# Nanobody design against an Exiguobacterium tRNA-binding protein

The target is a tRNA-binding protein from Exiguobacterium, possibly a single domain of it: MKPVVFLDLFNALDLRVGTILSISDYADGMVQLELQFDGFTRRFSLAWESLRPDVHELLGKQAIAVLNIPGHIPEESGRLLEIGRAEQWMPILVVPEHPIPEGARVE

The starting nanobody, numbered sequentially and not by an antibody scheme: QLQLVESGGGLVQAGGSMRLSCAASGSIRYYTMGWHRQAPGKQRELVAAIFLGVTKYDDSVKGRFTISRDNTKNTVYLQMNSLKVEDTAVYYCARIVSDGDSANYYWGQGTQVTVSS

The two are predicted to dock like this:
């Protein structure tokens, strides 16, 4: 279990729900997702390898982003929340329980 | 140490069918599982993959090959129908694990499939 942190550390993160608008191959083994938020879009590059056969099923679905941290590549900022990396599983996205307006804050 | 053991290969006439099995020594449920093949003088290439019930196929095998899995037996299958001489290759089972920015492949030893005309 990780040590306790102050709440102000968590509150400094800009966590929001976005809607997946497009999915494209980016570079060798990477996938690039474009997400819609309230009044803006953001791109996220992910090392999902071309062997994730369900990737196109994500179109129109939602995900949770941390917008104000460094991205996976230098020209991007923000990352999508994932489950499975610590378990050495194929990572999947963290999604809201029900569809919700784009740009909704996560707290 | 995961082990993957392929079986079911052999000699078959063109137009025939064959079913490959891949028995895993550990869980396959939360991984992409795949079949790859390597023909003489060629690079190993993806044939089919499955993740959480969703499948993907190389265009050359669509409609002829079916990947499936049994999570309770930790076994992946490749049903190959309407076989062609061009399908002749060593077929490898793989379990794929993400380690951050890339995937790692755990390979079986392979099983030879030979399609005669």
């Amino acid at each position: 279990m990780k040590p306790v942190v102050f709440l102000d550390l968590f509150n400094a993160l800009d966590l929001r729900v976005g809607t997946i608008l497009s999915i494209s191959d980016y570079a060798d083994g990477m996938v690039q997702l474009e997400l819609q938020f309230d009044g803006f879009t953001r791109r996220f590059s992910l090392a999902w390898e071309s062997l994730r056969p369900d990737v196109h099923e994500l179109l129109g679905k939602q995900a949770i982003a941390v917008l104000n941290i460094p991205g996976h590549i230098p020209e991007e900022s923000g990352r999508l929340l994932e489950i499975g990396r610590a378990e050495q599983w194929m990572p999947i996205l963290v999604v809201p329980e029900h569809p919700i307006p784009e740009g909704a804050r996560v707290e | 140490q995961l082990q993957l053991v392929e079986s079911g290969g052999g000699l078959v006439q063109a137009g025939g069918s064959m079913r490959l099995s891949c028995a895993a020594s550990g869980s396959i449920r939360y991984y992409t599982m795949g079949w790859h093949r390597q023909a003489p003088g060629k690079q190993r290439e993806l044939v089919a993959a499955i993740f959480l019930g969703v499948t993907k196929y190389d265009d050359s095998v669509k409609g002829r090959f079916t990947i499936s899995r049994d999570n309770t037996k930790n076994t992946v299958y490749l049903q190959m129908n309407s076989l062609k001489v061009e399908d002749t290759a060593v077929y490898y089972c793989a379990r794929i694990v993400s380690d951050g920015d890339s995937a790692n492949y755990y390979w079986g030893q392979g099983t030879q499939v030979t399609v005669s005309s």

All structures and outcomes described here are computed predictions, and none is a laboratory measurement.

## 1. T55W

Tryptophan replaces the nanobody's Thr55 in CDR2. The starting design, which is the first reference, has no dependable placement on the target, so the threonine has no assignable contacts. The mutant is inferior by the score and is dropped. Its placement is also uncertain, leaving no contacts to explain the result.

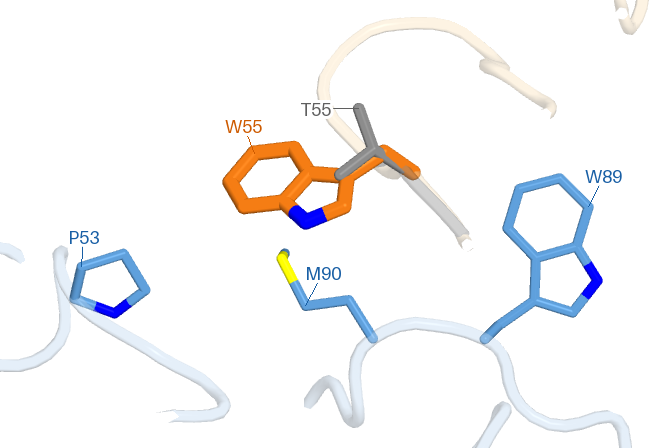
T55W, with the old binder overlaid on the new pose, the old side chain gray, the new one orange, and target Pro53, Trp89 and Met90 blue. Each close-up shows one of several predicted models, with close polar atoms joined by dashes; a bond that most other predictions lack is treated as absent in the text.

## 2. V97Y

Val97 in CDR3, likewise without assignable contacts, becomes tyrosine. This mutant is predicted to bind better and becomes the reference. The nanobody now adopts a defined position, with Tyr97 against target Gln88 and Trp89. The broad aromatic ring probably supplies an anchor that valine is too short to provide.

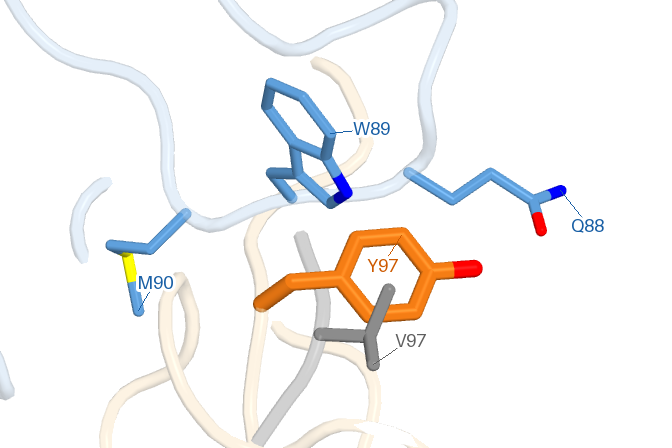
V97Y beside target Gln88, Trp89 and Met90.

## 3. V54A

Val54 in CDR2, which rests on target Pro53 and Asp54, is trimmed to alanine. The result is superior by the score, and V54A is carried forward. Alanine touches the same residues, so a methyl group may simply fit more easily than a branched side chain beside the rigid proline and charged aspartate.

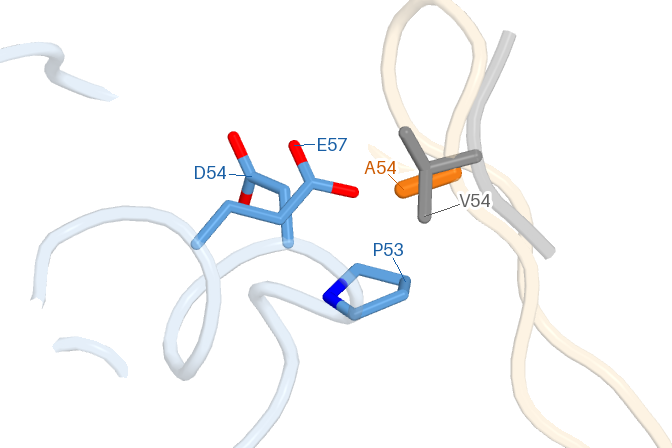
V54A with target Pro53, Asp54 and Glu57.

## 4. T32V+N104K

Thr32 in CDR1 lies against target Leu51 and hydrogen-bonds to its backbone, while Asn104 in CDR3 has no lasting target contact. Changing them to valine and lysine is predicted to be helpful, and both mutations join the reference.

Val32 gives up the hydrogen bond but touches both target Leu51 and Met90, and the nanobody's Tyr97 now also reaches that methionine. Lys104 finds no consistent partner. Better nonpolar packing is a plausible explanation, but neither mutation is tested alone, so the credit cannot be assigned.

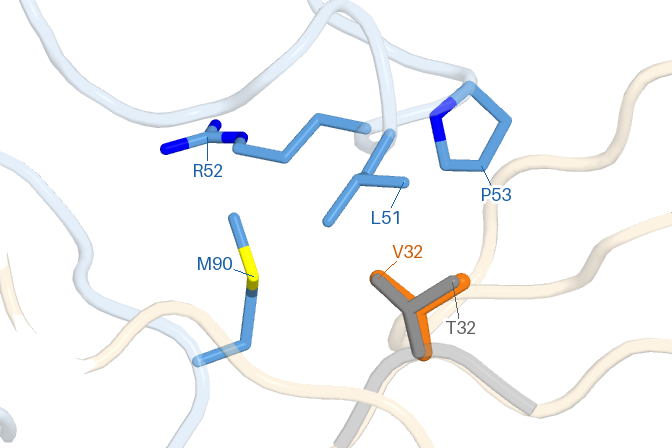
T32V among target Leu51, Arg52, Pro53 and Met90.

## 5. K56E

This mutation reverses the charge of CDR2's Lys56, which hydrogen-bonds to the backbone of target Ser50 and leans on Pro53. It is predicted to be harmless but brings no clear gain, so lysine stays. Glu56 keeps the proline contact without the hydrogen bond, and the nanobody's Phe51 gains contact with target Asp54. The bond seems either dispensable or compensated.

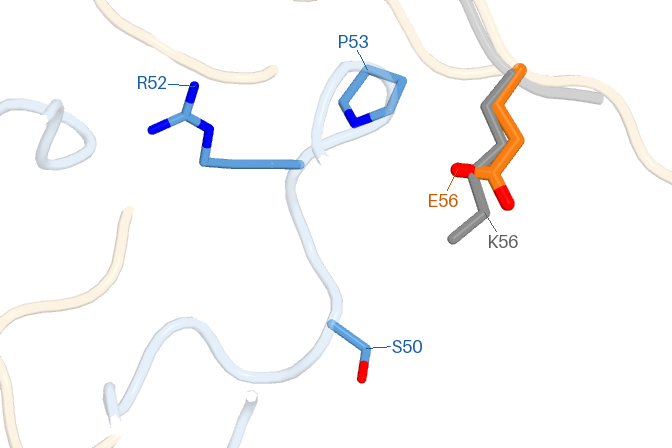
K56E near target Ser50, Arg52 and Pro53.

## 6. V32W

The nanobody's Val32, nestled against target Leu51 and Met90, is enlarged to tryptophan. The mutant is far inferior by the score and is discarded. It can no longer be placed reliably on the target, suggesting that a space that accepts threonine or valine cannot hold an indole ring.

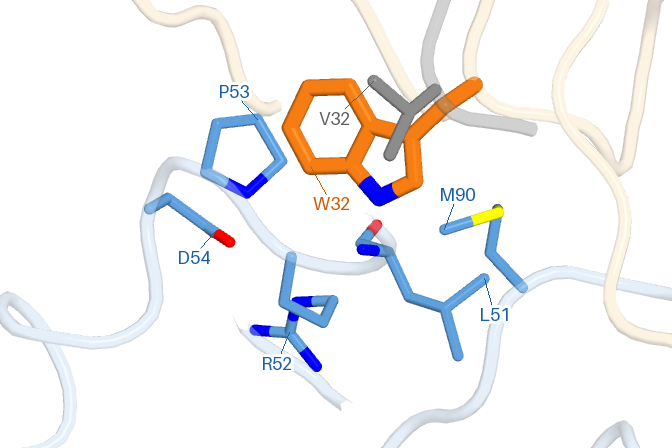
V32W with target Leu51, Arg52, Pro53, Asp54 and Met90.

## 7. Y31D+S102A

Aspartate replaces CDR1's Tyr31, which lies against target Gln88 and Trp89 and hydrogen-bonds to the Gln88 backbone. Alanine replaces CDR3's Ser102, which only grazes target Ala47 and Glu49. The pair is predicted to be very harmful, and neither is kept.

Asp31 merely brushes target Gln88, Trp89 and Met90, as Ala102 does Ala47. The nanobody's Tyr97 loses target Trp89 and Met90, and its Ser98 also loses Met90. New contacts from nanobody Phe51 to target Asp54 and nanobody Arg95 to the target Gln88 backbone do not compensate. Losing the aromatic ring is the likelier cause, although no mutant isolates it.

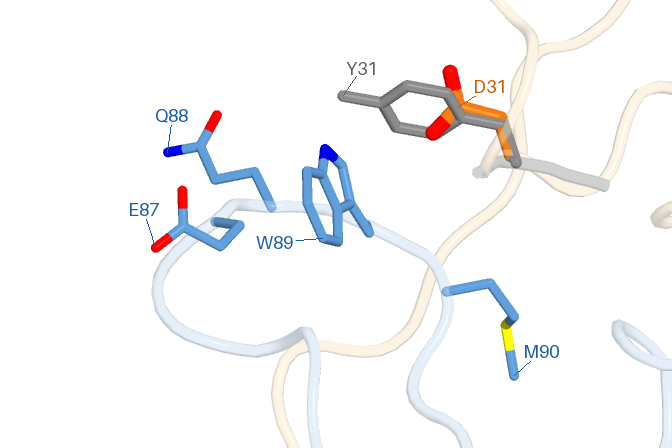
Y31D facing target Glu87, Gln88, Trp89 and Met90.

## 8. S98R

Ser98 in CDR3 hydrogen-bonds to the backbone of target Ala47 and touches Met90. With arginine there, the nanobody is predicted to bind much worse, and the reference stands.

Arg98 contacts target Ala47 and Pro91, but loses the hydrogen bond and brings its positive charge close to target Arg85. The nanobody's Tyr31 also lets go of target Gln88, and its Tyr97 of target Met90. Bulk and repulsion together probably unsettle the neighboring contacts.

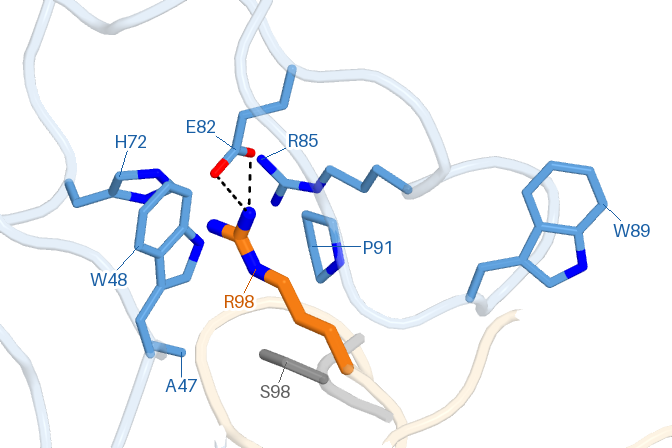
S98R amid target residues including Ala47, Trp48, Arg85 and Pro91.

## 9. A103Y

Tyrosine replaces Ala103 in CDR3, which sits against target Glu49 and Leu51 and hydrogen-bonds to Glu49 through its own backbone. By the score the mutant is far inferior, so alanine remains.

Tyr103 spreads over target Ala47, Trp48 and Glu49, bonding to the backbones of the latter two. It leaves target Leu51, which the nanobody's Leu46 and Tyr105 now touch, while nanobody Phe51 reaches target Asp54. These gains do not explain the decline, though the ring may displace a snugger arrangement around alanine.

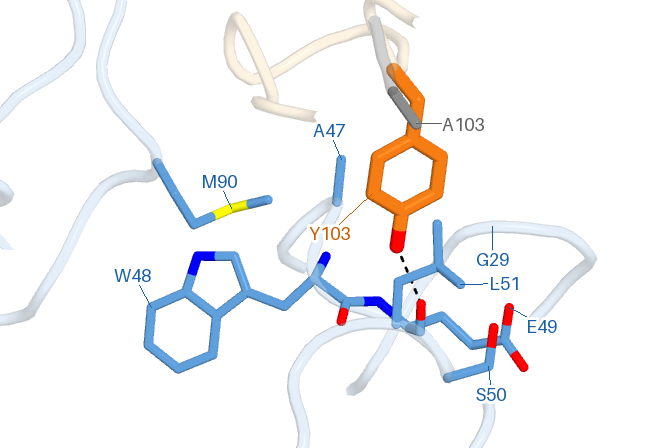
A103Y alongside target Ala47, Trp48, Glu49, Ser50 and Leu51.

## 10. Y97L

The nanobody's Tyr97, which spans target Gln88, Trp89 and Met90 in the reference, becomes leucine. The mutation is predicted to be strongly harmful and is not adopted. Leu97 retains only Gln88, although the backbone of nanobody Ser98 gains a hydrogen bond to target Arg85 and nanobody Tyr105 meets target Leu51. Hydrophobicity alone apparently cannot replace the ring's reach and flat face.

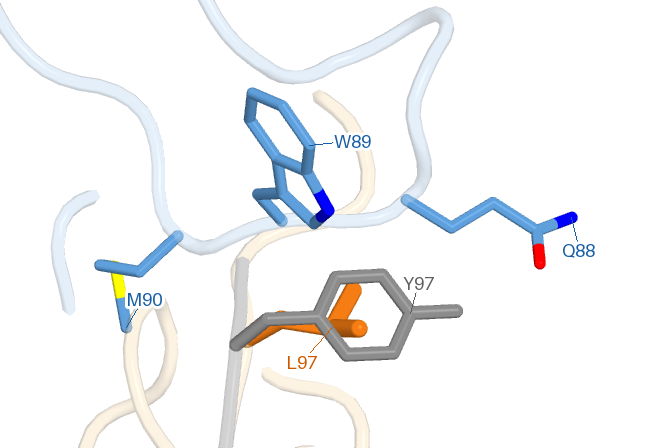
Y97L next to target Gln88, Trp89 and Met90.

## 11. Y97D

Aspartate now replaces the same tyrosine over target Gln88, Trp89 and Met90. This mutant is predicted to bind far worse and is set aside. Asp97 scarcely reaches Gln88, nanobody Lys56 loses its bond to target Ser50, and nanobody Ser98 leaves target Met90. In exchange, nanobody Ile96 meets that methionine, and the backbone of nanobody Gly100 bonds to target Arg85. A short, charged side chain seems poorly suited to covering tryptophan and methionine.

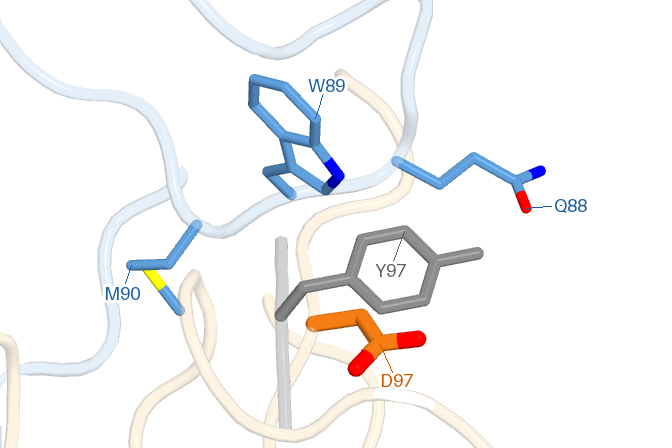
Y97D with target Gln88, Trp89 and Met90.

## 12. S98D

The nanobody's Ser98, bonded to the target Ala47 backbone and touching Met90, becomes aspartate. The result is inferior by the score, and serine is retained. Asp98 contacts target Trp48 and Met90, but lacks the hydrogen bond and sits near target Glu49. The lost bond and the neighboring negative charge may both contribute.

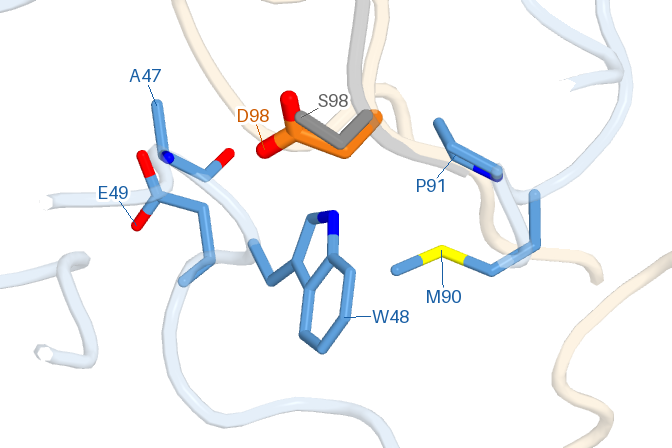
S98D among target Ala47, Trp48, Glu49, Met90 and Pro91.

## 13. Y30V

Tyr30 in CDR1 rests on target Trp89 and shares a backbone-to-backbone hydrogen bond with target Met90. Substituting valine is predicted to be harmful, and the reference is unchanged. Val30 preserves both interactions, and nanobody Tyr105 gains contact with target Leu51, so the contacts offer no clear explanation. Tyrosine may cover the tryptophan more fully.

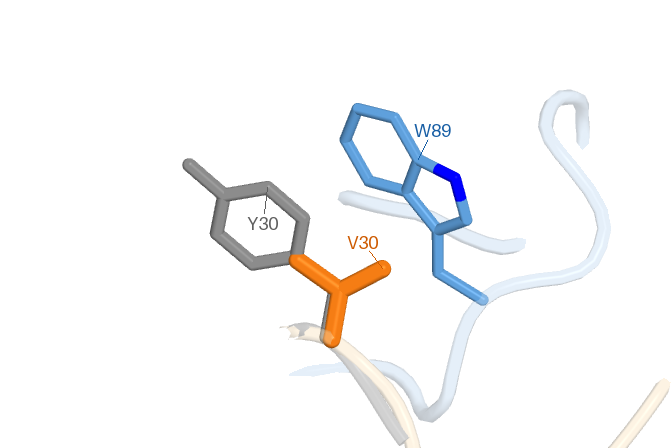
Y30V beside target Trp89.

## 14. S98E

Glutamate replaces the nanobody's Ser98, the partner of the target's Ala47 backbone and Met90. The mutant is predicted to bind much worse and is not kept.

Glu98 touches both residues and forms a salt bridge and a backbone hydrogen bond with target Arg85, while nanobody Tyr105 meets target Leu51. The bond to Ala47, however, is gone. Every replacement tried here loses it, and the longer ones fare worst whatever their charge, suggesting that small size and the hydroxyl matter more than charge pairing.

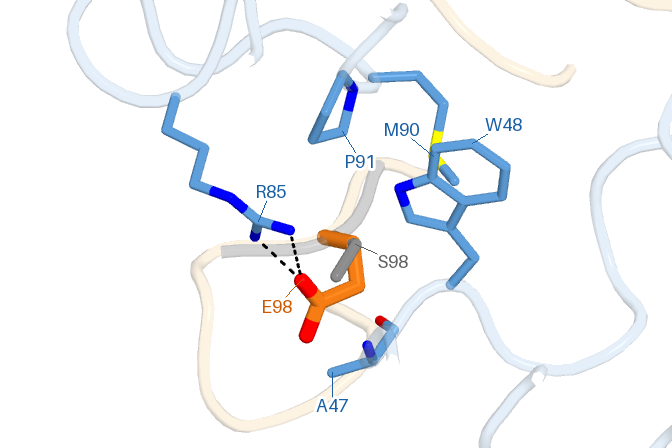
S98E with target Ala47, Trp48, Arg85, Met90 and Pro91.

## 15. Y97T

Threonine takes the place of the nanobody's Tyr97 against target Gln88, Trp89 and Met90. By the score this is inferior, so tyrosine stays. Thr97 trades the ring's packing for hydrogen bonds to the backbones of target Trp89 and Met90, while nanobody Tyr31 loses its bond to target Gln88. The new bonds may explain why the penalty is milder than with leucine or aspartate.

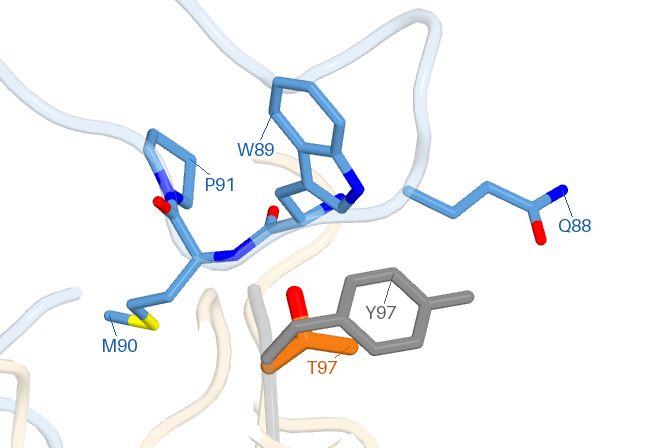
Y97T near target Gln88, Trp89, Met90 and Pro91.

## 16. F51N

Phe51 in CDR2, which lies across target Arg52, Pro53, Met90 and Ile92, becomes asparagine. The mutant is predicted to bind about as well and does not replace the reference.

The nanobody shifts, with Asn51 hydrogen-bonding to target Asp54 and the Leu51 backbone while still touching Met90. Nanobody Leu52 also meets that methionine, and nanobody Arg95 and Asp101 bond to target Gln88 and His72, respectively. Meanwhile, the nanobody's Tyr31 and Lys56 lose their bonds to the target backbone, and its Tyr97 leaves target Trp89. Gains and losses appear to cancel.

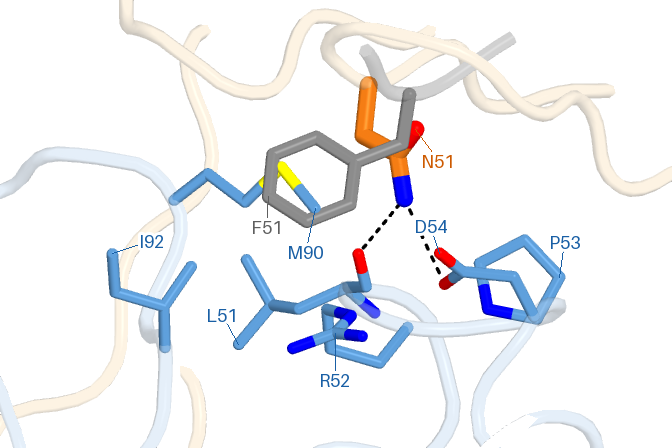
F51N amid target Leu51, Arg52, Pro53, Asp54, Met90 and Ile92.

## The final design and what the predictions favor

The best design overall carries T32V+V54A+V97Y+N104K. It is far superior to the start by the score, and its interface is predicted with moderate confidence.

Its sequence: QLQLVESGGGLVQAGGSMRLSCAASGSIRYYVMGWHRQAPGKQRELVAAIFLGATKYDDSVKGRFTISRDNTKNTVYLQMNSLKVEDTAVYYCARIYSDGDSAKYYWGQGTQVTVSS

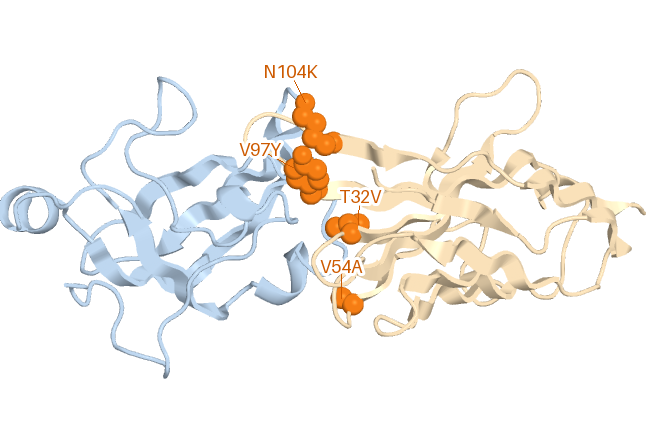
The final complex, with the target pale blue, the nanobody pale orange and the side chains that differ from the start as orange spheres.

The predictions favor a binder that covers two target stretches, Ala47 to Asp54 and Gln88 to Ile92, through close packing and hydrogen bonds involving backbone atoms. Around target Trp89 they favor aromatic side chains: tyrosine most clearly at nanobody position 97, also at 30, and probably at 31.

Elsewhere on the nanobody they favor compact residues: valine at 32 against target Leu51 and Met90, alanine at 54 and 103, and serine at 98 to bond with the target Ala47 backbone. Nanobody Ile96 also touches target Leu51 but is untested. Nanobody positions 51 and 56 allow some latitude, accepting asparagine and glutamate, respectively, without clear gain or loss.

The predictions argue against adding bulk at nanobody positions 32, 98 and 103, shrinking the interface tyrosines, and placing a charge at 97 or 98, even where a salt bridge can form.